# Substitutions in a minibinder against a Kocuria palustris S-layer homology protein

The target is an S-layer homology domain-containing protein from Kocuria palustris, possibly a single domain of it.

Target sequence: GWSDGTFRPNENIHRDAMAAVAYRMAGSPAYTPPRVSPYRDVAPGSQFYKEITWARSQGLLTGWADGTFRPTADIDRNATAALLYRMSGSPAYTA

Starting design, a 64-residue minibinder: EEEAFDLFEESLNSVLERNPDITFSEEIVEKMYRLFSRIYSRIPSLSREGAELFILLAYWAFEQ

Predicted complex (target, then binder):
Amino acid sequence: GWSDGTFRPNENIHRDAMAAVAYRMAGSPAYTPPRVSPYRDVAPGSQFYKEITWARSQGLLTGWADGTFRPTADIDRNATAALLYRMSGSPAYTA
Amino acid sequence: EEEAFDLFEESLNSVLERNPDITFSEEIVEKMYRLFSRIYSRIPSLSREGAELFILLAYWAFEQ
Repeated sequence: GWSDGTFRPNENIHRDAMAAVAYRMAGSPAYTPPRVSPYRDVAPGSQFYKEITWARSQGLLTGWADGTFRPTADIDRNATAALLYRMSGSPAYTA
Repeated sequence: EEEAFDLFEESLNSVLERNPDITFSEEIVEKMYRLFSRIYSRIPSLSREGAELFILLAYWAFEQ
């Protein structure tokens, strides 16, 4: 699996797991998540709450207009490329 | 730049050894490295683990 450095090319990755991968790539920086969740579907005690809120704070993964993050939705390959591009410092000019 | 290239190359080789079914074209490796070097410039403390995660993620994202 992704967490042990092995790769299964037909396996999808969930958005919450992607937040965790991005956090680890960044060196697992010191971060205190907010006491109140910014997302209706991510509770403060949930498995990836810190990583999800960290990724939001970095502009790496955004939620939907209805206030959800959708932590168990599959992230597609195009969205993954966009995440990596954001980590590279891509400017976000479009409003 | 030379530090980013060495880390990328070492990490790529390690990933390929662990995942023998993965192959990269020269074009894909160049694309991966260009993106990696930009990430490395923003996260100079990026570890060997982080570089290997990048390679796996980029492979998955760019394999189409």

All structures and binding changes here are computed by a predictive model, not measured.

The binder's third helix supplies most of the interface. Its Leu53, Phe54 and Leu57 cover a nonpolar patch that includes target Met18, Met25 and Leu84, while its Trp60 and Ala61 lie by target Thr80. The second helix runs along target Leu84 to Gly89, and a binder loop reaches target Phe7.

Each candidate is built on the reference, the best design so far, initially this one. Substitutions carry forward only when a candidate improves on it.

## 1. p.Ile39Ser and p.Gly50Leu

In the binder's second helix, Ile39 rests on target Met87 and Ser88; in the third, Gly50 grazes target Met25. With these substitutions, predicted binding comes out weaker than for the reference.

Leu50 reaches target Arg24 and Met25, but Ser39 hardly meets its partners, and binder Leu35 and Leu57 leave target Leu84. Lost nonpolar surface or crowding could be responsible.

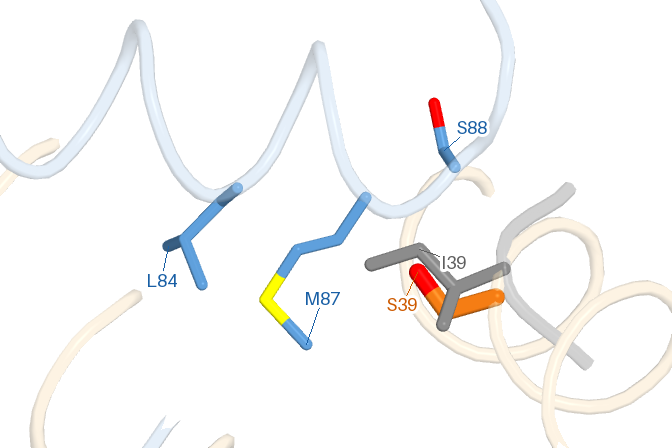
Binder p.Ile39Ser, old side chain gray and new orange, with target Leu84, Met87 and Ser88 in blue. These views use one predicted model apiece and draw its polar contacts as dashes; the description keeps to bonds found in a majority of the models.

## 2. p.Asn19Leu and p.Leu57Phe

Binder loop residue Asn19 hydrogen-bonds to the target Phe7 backbone, and Leu57 contacts target Trp2, Met18, Thr80 and Leu84. The model estimates that the pair diminishes binding.

Leu19 touches target Phe7 but cannot form that bond. Phe57 trades target Leu84 for Ile13 and Val21, and its helix neighbors lose contacts, suggesting that the ring displaces them.

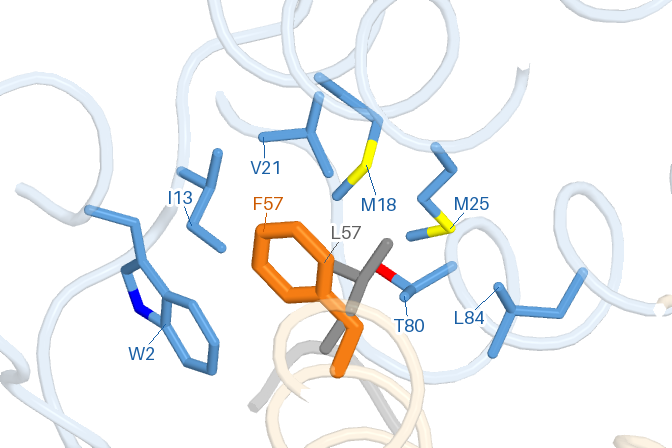
Binder p.Leu57Phe among target Trp2, Ile13, Met18, Val21, Thr80 and Leu84.

## 3. p.Arg38Lys and p.Phe54Ala

Consider binder Arg38, which lies against target Ser88, and Phe54, which spans target Met25 and Leu84. Replacing both is predicted to hurt binding severely.

No reliable bound arrangement emerges, so contacts cannot be read. Lysine preserves the charge, making the missing aromatic ring the likelier cause.

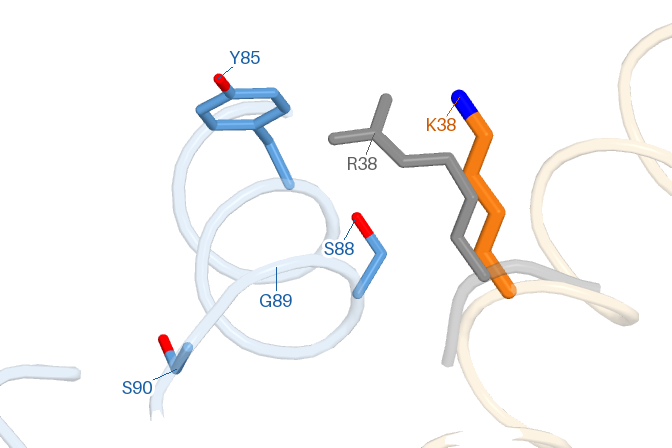
Binder p.Arg38Lys near target Tyr85, Ser88, Gly89 and Ser90.

## 4. p.Phe54Val and p.Glu63Gly

Binder Phe54 bridges target Met25 and Leu84, while the Glu63 backbone hydrogen-bonds to target Arg77. This variant loses predicted affinity.

Val54 reaches only target Met25, and Gly63 has no lasting contact. Valine seems too short to span the patch, though glycine may also loosen the helix end.

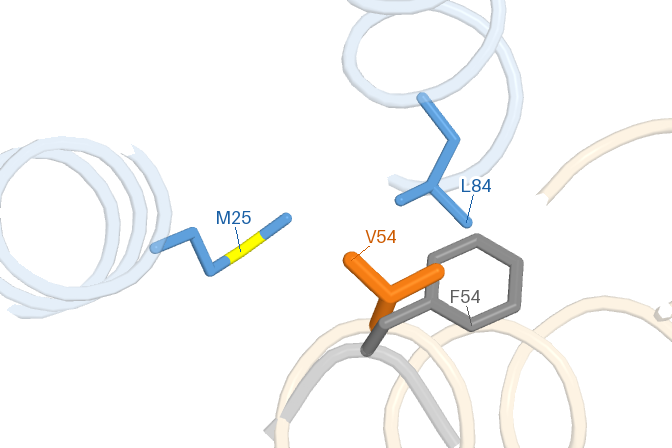
Binder p.Phe54Val with target Met25 and Leu84.

## 5. p.Gly50Asn and p.Ala58Val

Gly50 and Ala58, small residues in the binder's third helix, skim target Met25 and Leu84 respectively. With both enlarged, modelled binding comes out weaker than for the reference.

Asn50 only brushes target Arg24, and Val58 stays marginal, although binder Phe62 gains target Ala81. The contacts do not explain the decline.

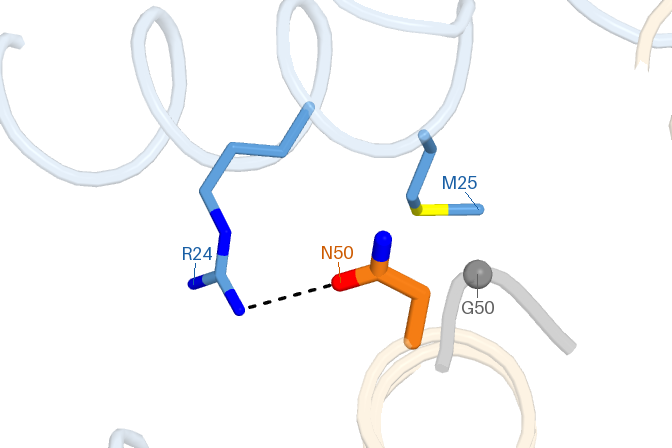
Binder p.Gly50Asn beside target Arg24 and Met25.

## 6. p.Glu49Ala and p.Tyr59Gly

On the binder's third helix, Glu49 forms a salt bridge with target Arg24, and Tyr59 leans on target Phe7. The model estimates that these substitutions leave binding about unchanged.

The bridge disappears, Gly59 scarcely reaches target Phe7, and binder Leu57 loses target Thr80 and Leu84. Both replaced side chains appear dispensable, the glutamate perhaps because water competes for charged groups.

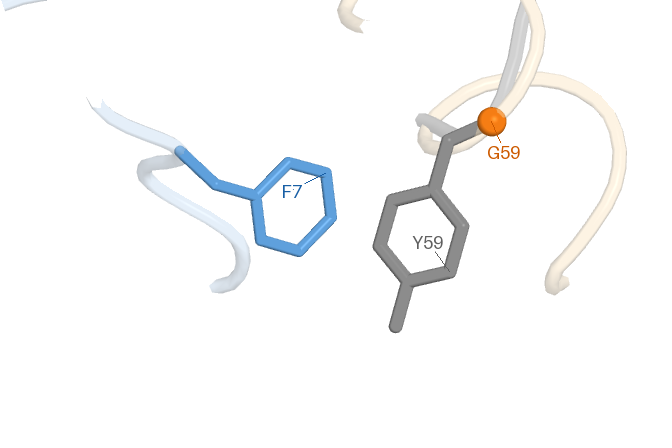
Binder p.Tyr59Gly beside target Phe7.

## 7. p.Glu49Leu and p.Phe54Leu

Take binder Glu49, paired with target Arg24, and Phe54, seated on target Met25 and Leu84. Leucine at both positions is predicted to hurt binding greatly.

The model cannot place this binder with confidence. Since candidate 6 tolerates losing the salt bridge, suspicion falls on position 54, where leucine may not replace a flat ring.

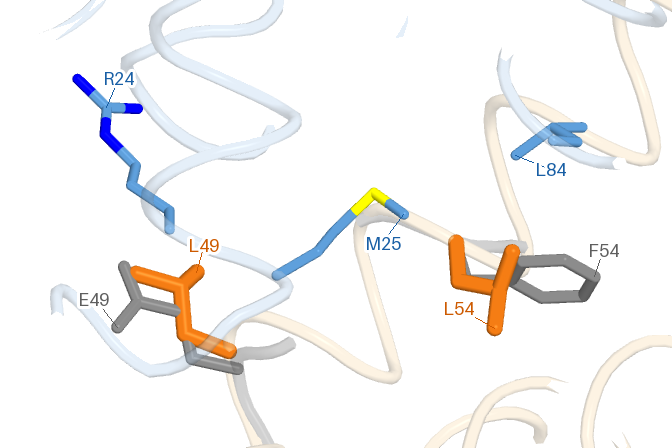
Binder p.Phe54Leu and p.Glu49Leu with target Arg24, Met25 and Leu84.

## 8. p.Arg18Thr and p.Ile22Phe

Arg18, in the binder's first helix, grazes target Asp4 and Gly5; loop residue Ile22 contacts target Phe7. The variant roughly keeps its predicted affinity.

Thr18 makes no steady contact and Phe22 only skims target Phe7, which also loses binder Asn19's hydrogen bond and Tyr59's packing. This edge probably contributes little.

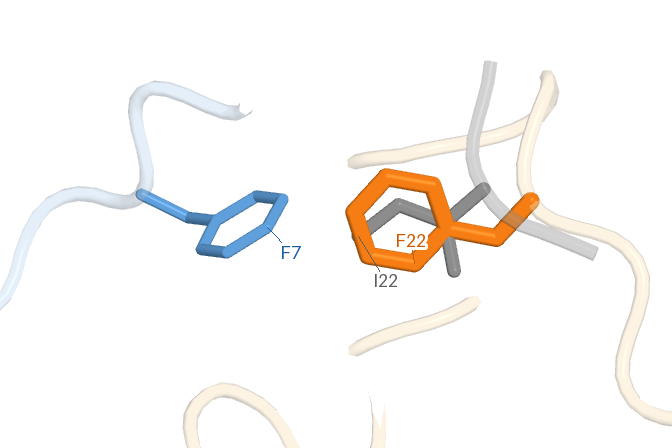
Binder p.Ile22Phe next to target Phe7.

## 9. p.Leu35Phe and p.Ala61Trp

Binder Leu35 sits on target Leu84 and Tyr85, and Ala61 fits against target Thr80 and Ala81. With aromatics at both, computed binding comes out far weaker than for the reference.

There is no dependable complex to inspect. Tryptophan plausibly overfills a space suited to a methyl group, but Phe35 may contribute.

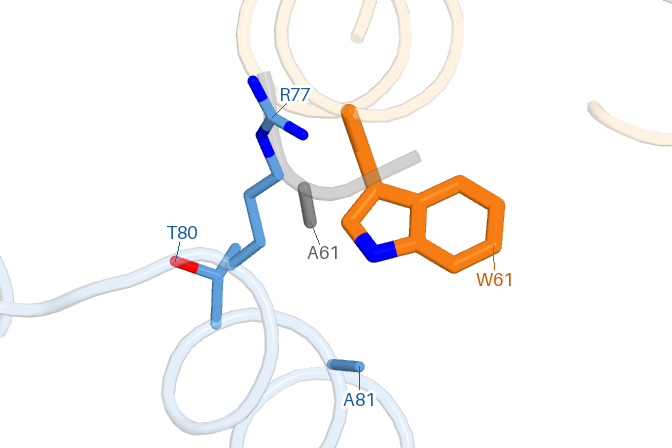
Binder p.Ala61Trp with target Arg77, Thr80 and Ala81.

## 10. p.Glu49Asp and p.Ala61Asn

Binder Glu49 pairs with target Arg24, and Ala61 faces target Thr80 and Ala81. The model estimates that these substitutions diminish binding.

Asp49 retains the salt bridge. Asn61 gains a hydrogen bond to the target Arg77 backbone but leaves Thr80, while binder Arg38 and Arg42 lose contacts. A larger residue at 61 may shift the whole binder.

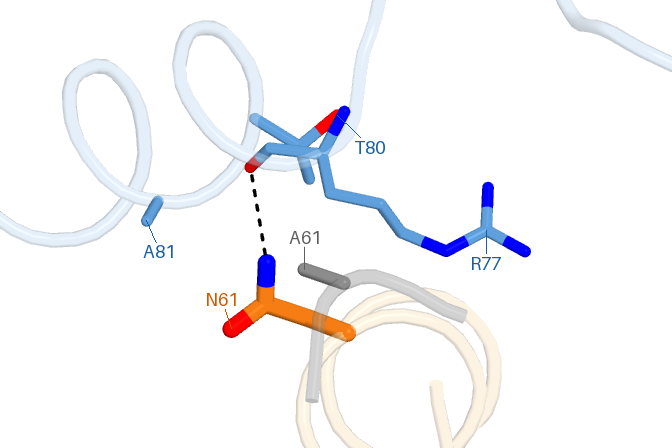
Binder p.Ala61Asn with target Arg77, Thr80 and Ala81.

## 11. p.Leu35Tyr and p.Arg42Thr

Turn to the binder's second helix, where Leu35 contacts target Leu84 and Tyr85, and Arg42 lies along target Ser88 and Gly89, hydrogen-bonding to the Met87 backbone. The substitutions are predicted to hurt binding.

Tyr35 keeps the same partners, but Thr42 loses the bond and binder Leu57 leaves target Leu84. Arginine's long reach is probably missed.

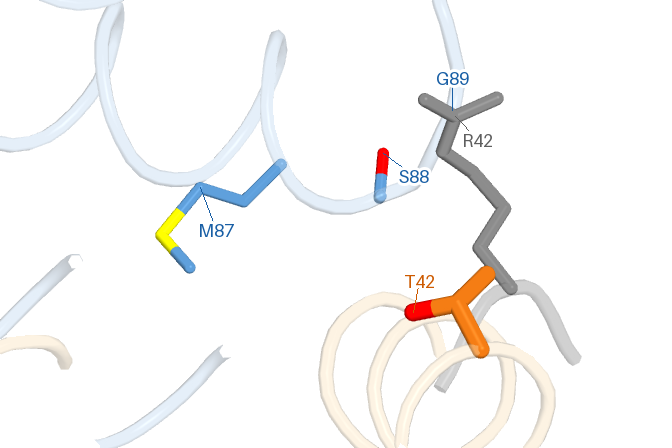
Binder p.Arg42Thr near target Met87, Ser88 and Gly89.

## 12. p.Glu49Gln and p.Glu63Asp

Binder Glu49 bridges to target Arg24, and the Glu63 backbone bonds to target Arg77. This variant keeps about the same computed affinity.

Neither new residue holds a stable contact, but binder Gln64 now hydrogen-bonds to target Arg77, possibly compensating. The salt bridge again looks optional.

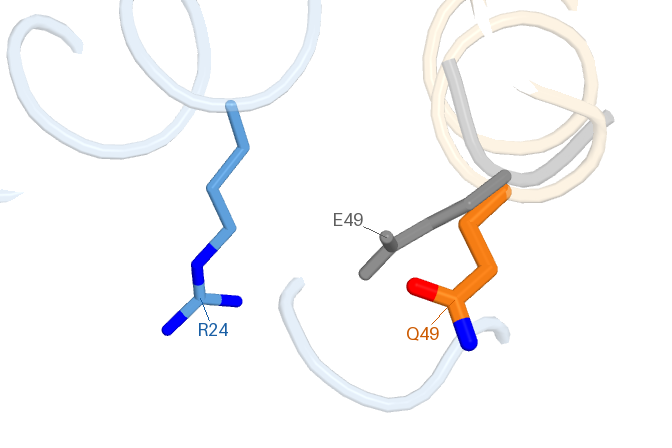
Binder p.Glu49Gln beside target Arg24.

## 13. p.Tyr59Phe and p.Ala61Leu

Binder Tyr59 touches target Phe7, and Ala61 nestles against target Thr80 and Ala81. With these substitutions, predicted binding comes out weaker than for the reference.

Phe59 preserves its contact, whereas Leu61 exchanges target Thr80 for Arg77. Position 59 tolerates even glycine, so bulk at 61 is the likelier problem, consistent with the tryptophan and asparagine candidates.

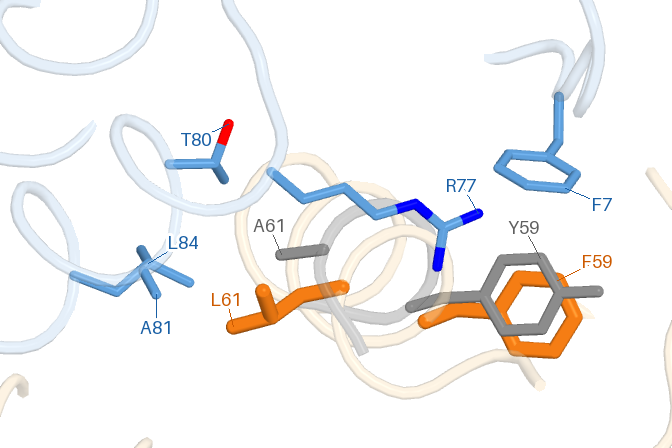
Binder p.Ala61Leu and p.Tyr59Phe with target Phe7, Arg77, Thr80 and Ala81.

## 14. p.Ile22Met and p.Trp60Gln

Binder Ile22 meets target Phe7, while Trp60 spreads across target Trp2, Phe7, Ile13, Asp76, Arg77 and Thr80. The model estimates essentially no change in binding.

Met22 stays on target Phe7, Gln60 retains only target Trp2, and binder Asn19 loses its hydrogen bond. The tryptophan's broad footprint apparently brings little net benefit.

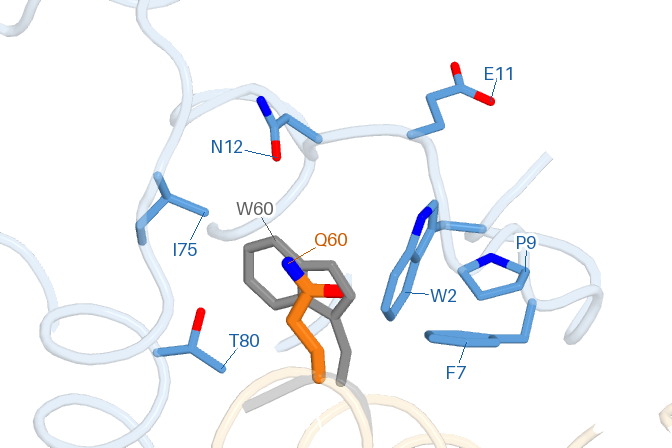
Binder p.Trp60Gln with target Trp2, Phe7, Pro9 and Thr80.

## 15. p.Asn19Gln and p.Ile39Val

Consider binder Asn19, bonded to the target Phe7 backbone, and Ile39, lying on target Met87 and Ser88. Their conservative replacements are predicted to hurt binding.

Both keep their partners, but binder Arg42 loses its bond to target Met87, and binder Leu56 leaves target Trp2. As with serine, a smaller residue at 39 may seat the helix less well.

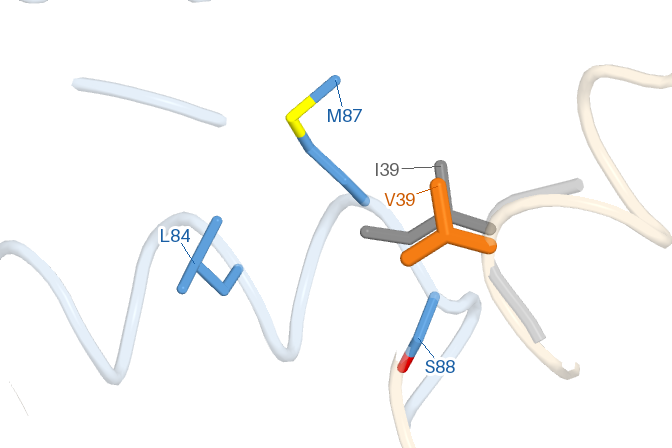
Binder p.Ile39Val with target Leu84, Met87 and Ser88.

## 16. p.Leu35Ile and p.Ile43Tyr

Binder Leu35 contacts target Leu84 and Tyr85; Ile43, in the loop after the second helix, touches target Ala26. The variant gains a great deal of predicted affinity and becomes the reference, carrying both substitutions forward.

Tyr43 keeps target Ala26, adds Trp54 and Met87, and hydrogen-bonds to target Gln58. Ile35 holds only target Tyr85, while binder Leu57 and Phe62 gain target Met25 and Ala81 respectively. The tyrosine ring probably fills space that isoleucine leaves open, although neither substitution is tested alone.

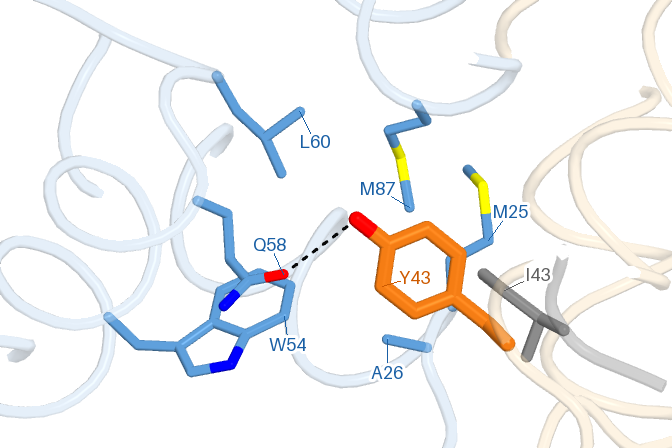
Binder p.Ile43Tyr among target Ala26, Trp54, Gln58 and Met87.

## 17. p.Ser14Ala and p.Asp21Glu

Neither Ser14, in the binder's first helix, nor Asp21, in the following loop, steadily touches the target. With these substitutions, modelled binding comes out about equal to the new reference, which stands.

Ala14 remains uninvolved and Glu21 just brushes target Phe7, as fits peripheral positions.

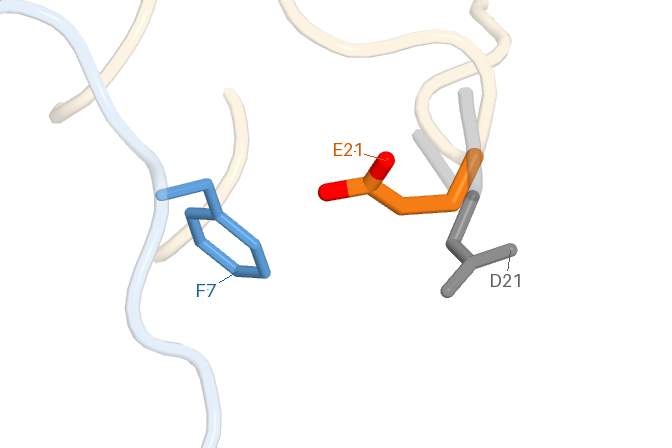
Binder p.Asp21Glu near target Phe7.

## 18. p.Trp60Ala and p.Glu63Ala

In the reference, binder Trp60 contacts target Phe7, Asp76, Arg77 and Thr80, and Glu63 grazes target Arg77. The model estimates that the alanines boost binding, and this candidate becomes the reference.

Both touch the target only lightly. Binder Leu57 gains target Phe7, binder Tyr59 moves from there to target Pro9, and binder Gln64 hydrogen-bonds to target Asn10. Bonds from binder Asn19 and Tyr43 to target Gly5 and Gln58 disappear. Removing bulk may let the helix settle better, though the two substitutions' effects cannot be separated.

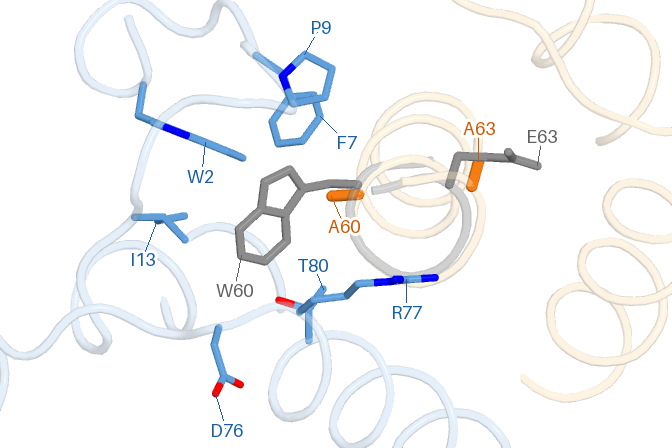
Binder p.Trp60Ala and p.Glu63Ala with target Phe7, Pro9, Asp76, Arg77 and Thr80.

## The final design and what the target wants

Candidate 18 is the best overall, with far stronger predicted binding than the start and a confidently modelled interface. It carries p.Leu35Ile, p.Ile43Tyr, p.Trp60Ala and p.Glu63Ala.

Final sequence: EEEAFDLFEESLNSVLERNPDITFSEEIVEKMYRIFSRIYSRYPSLSREGAELFILLAYAAFAQ

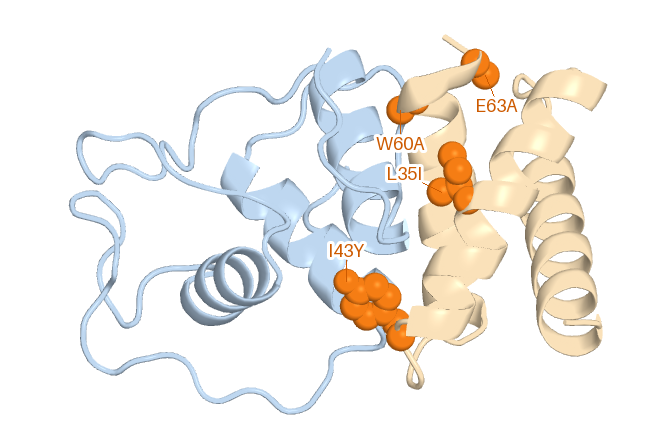
The final complex, target pale blue and binder pale orange, with side chains changed from the start as orange spheres.

Because substitutions come in pairs, preferences at single positions are inferences. The predictions favor a nonpolar core of binder Leu53, Phe54 and Leu57 over target Met18, Val21, Met25 and Leu84. Beside it, they favor binder Ile35 on target Leu84 and Tyr85, with Ile39 and the long, hydrogen-bonding Arg42 at target Met87 and Ser88. Tyrosine at binder position 43 extends the interface to target Trp54, and its packing seems more important than its hydrogen bond, which the final design lacks.

The predictions also favor small residues at binder positions 50 and 61, and alanines together at 60 and 63. The salt bridge to target Arg24 appears optional. The binder changes to avoid are removing the ring at 54, shortening 39 or 42, and enlarging 50 or 61, even when the larger side chain adds contacts.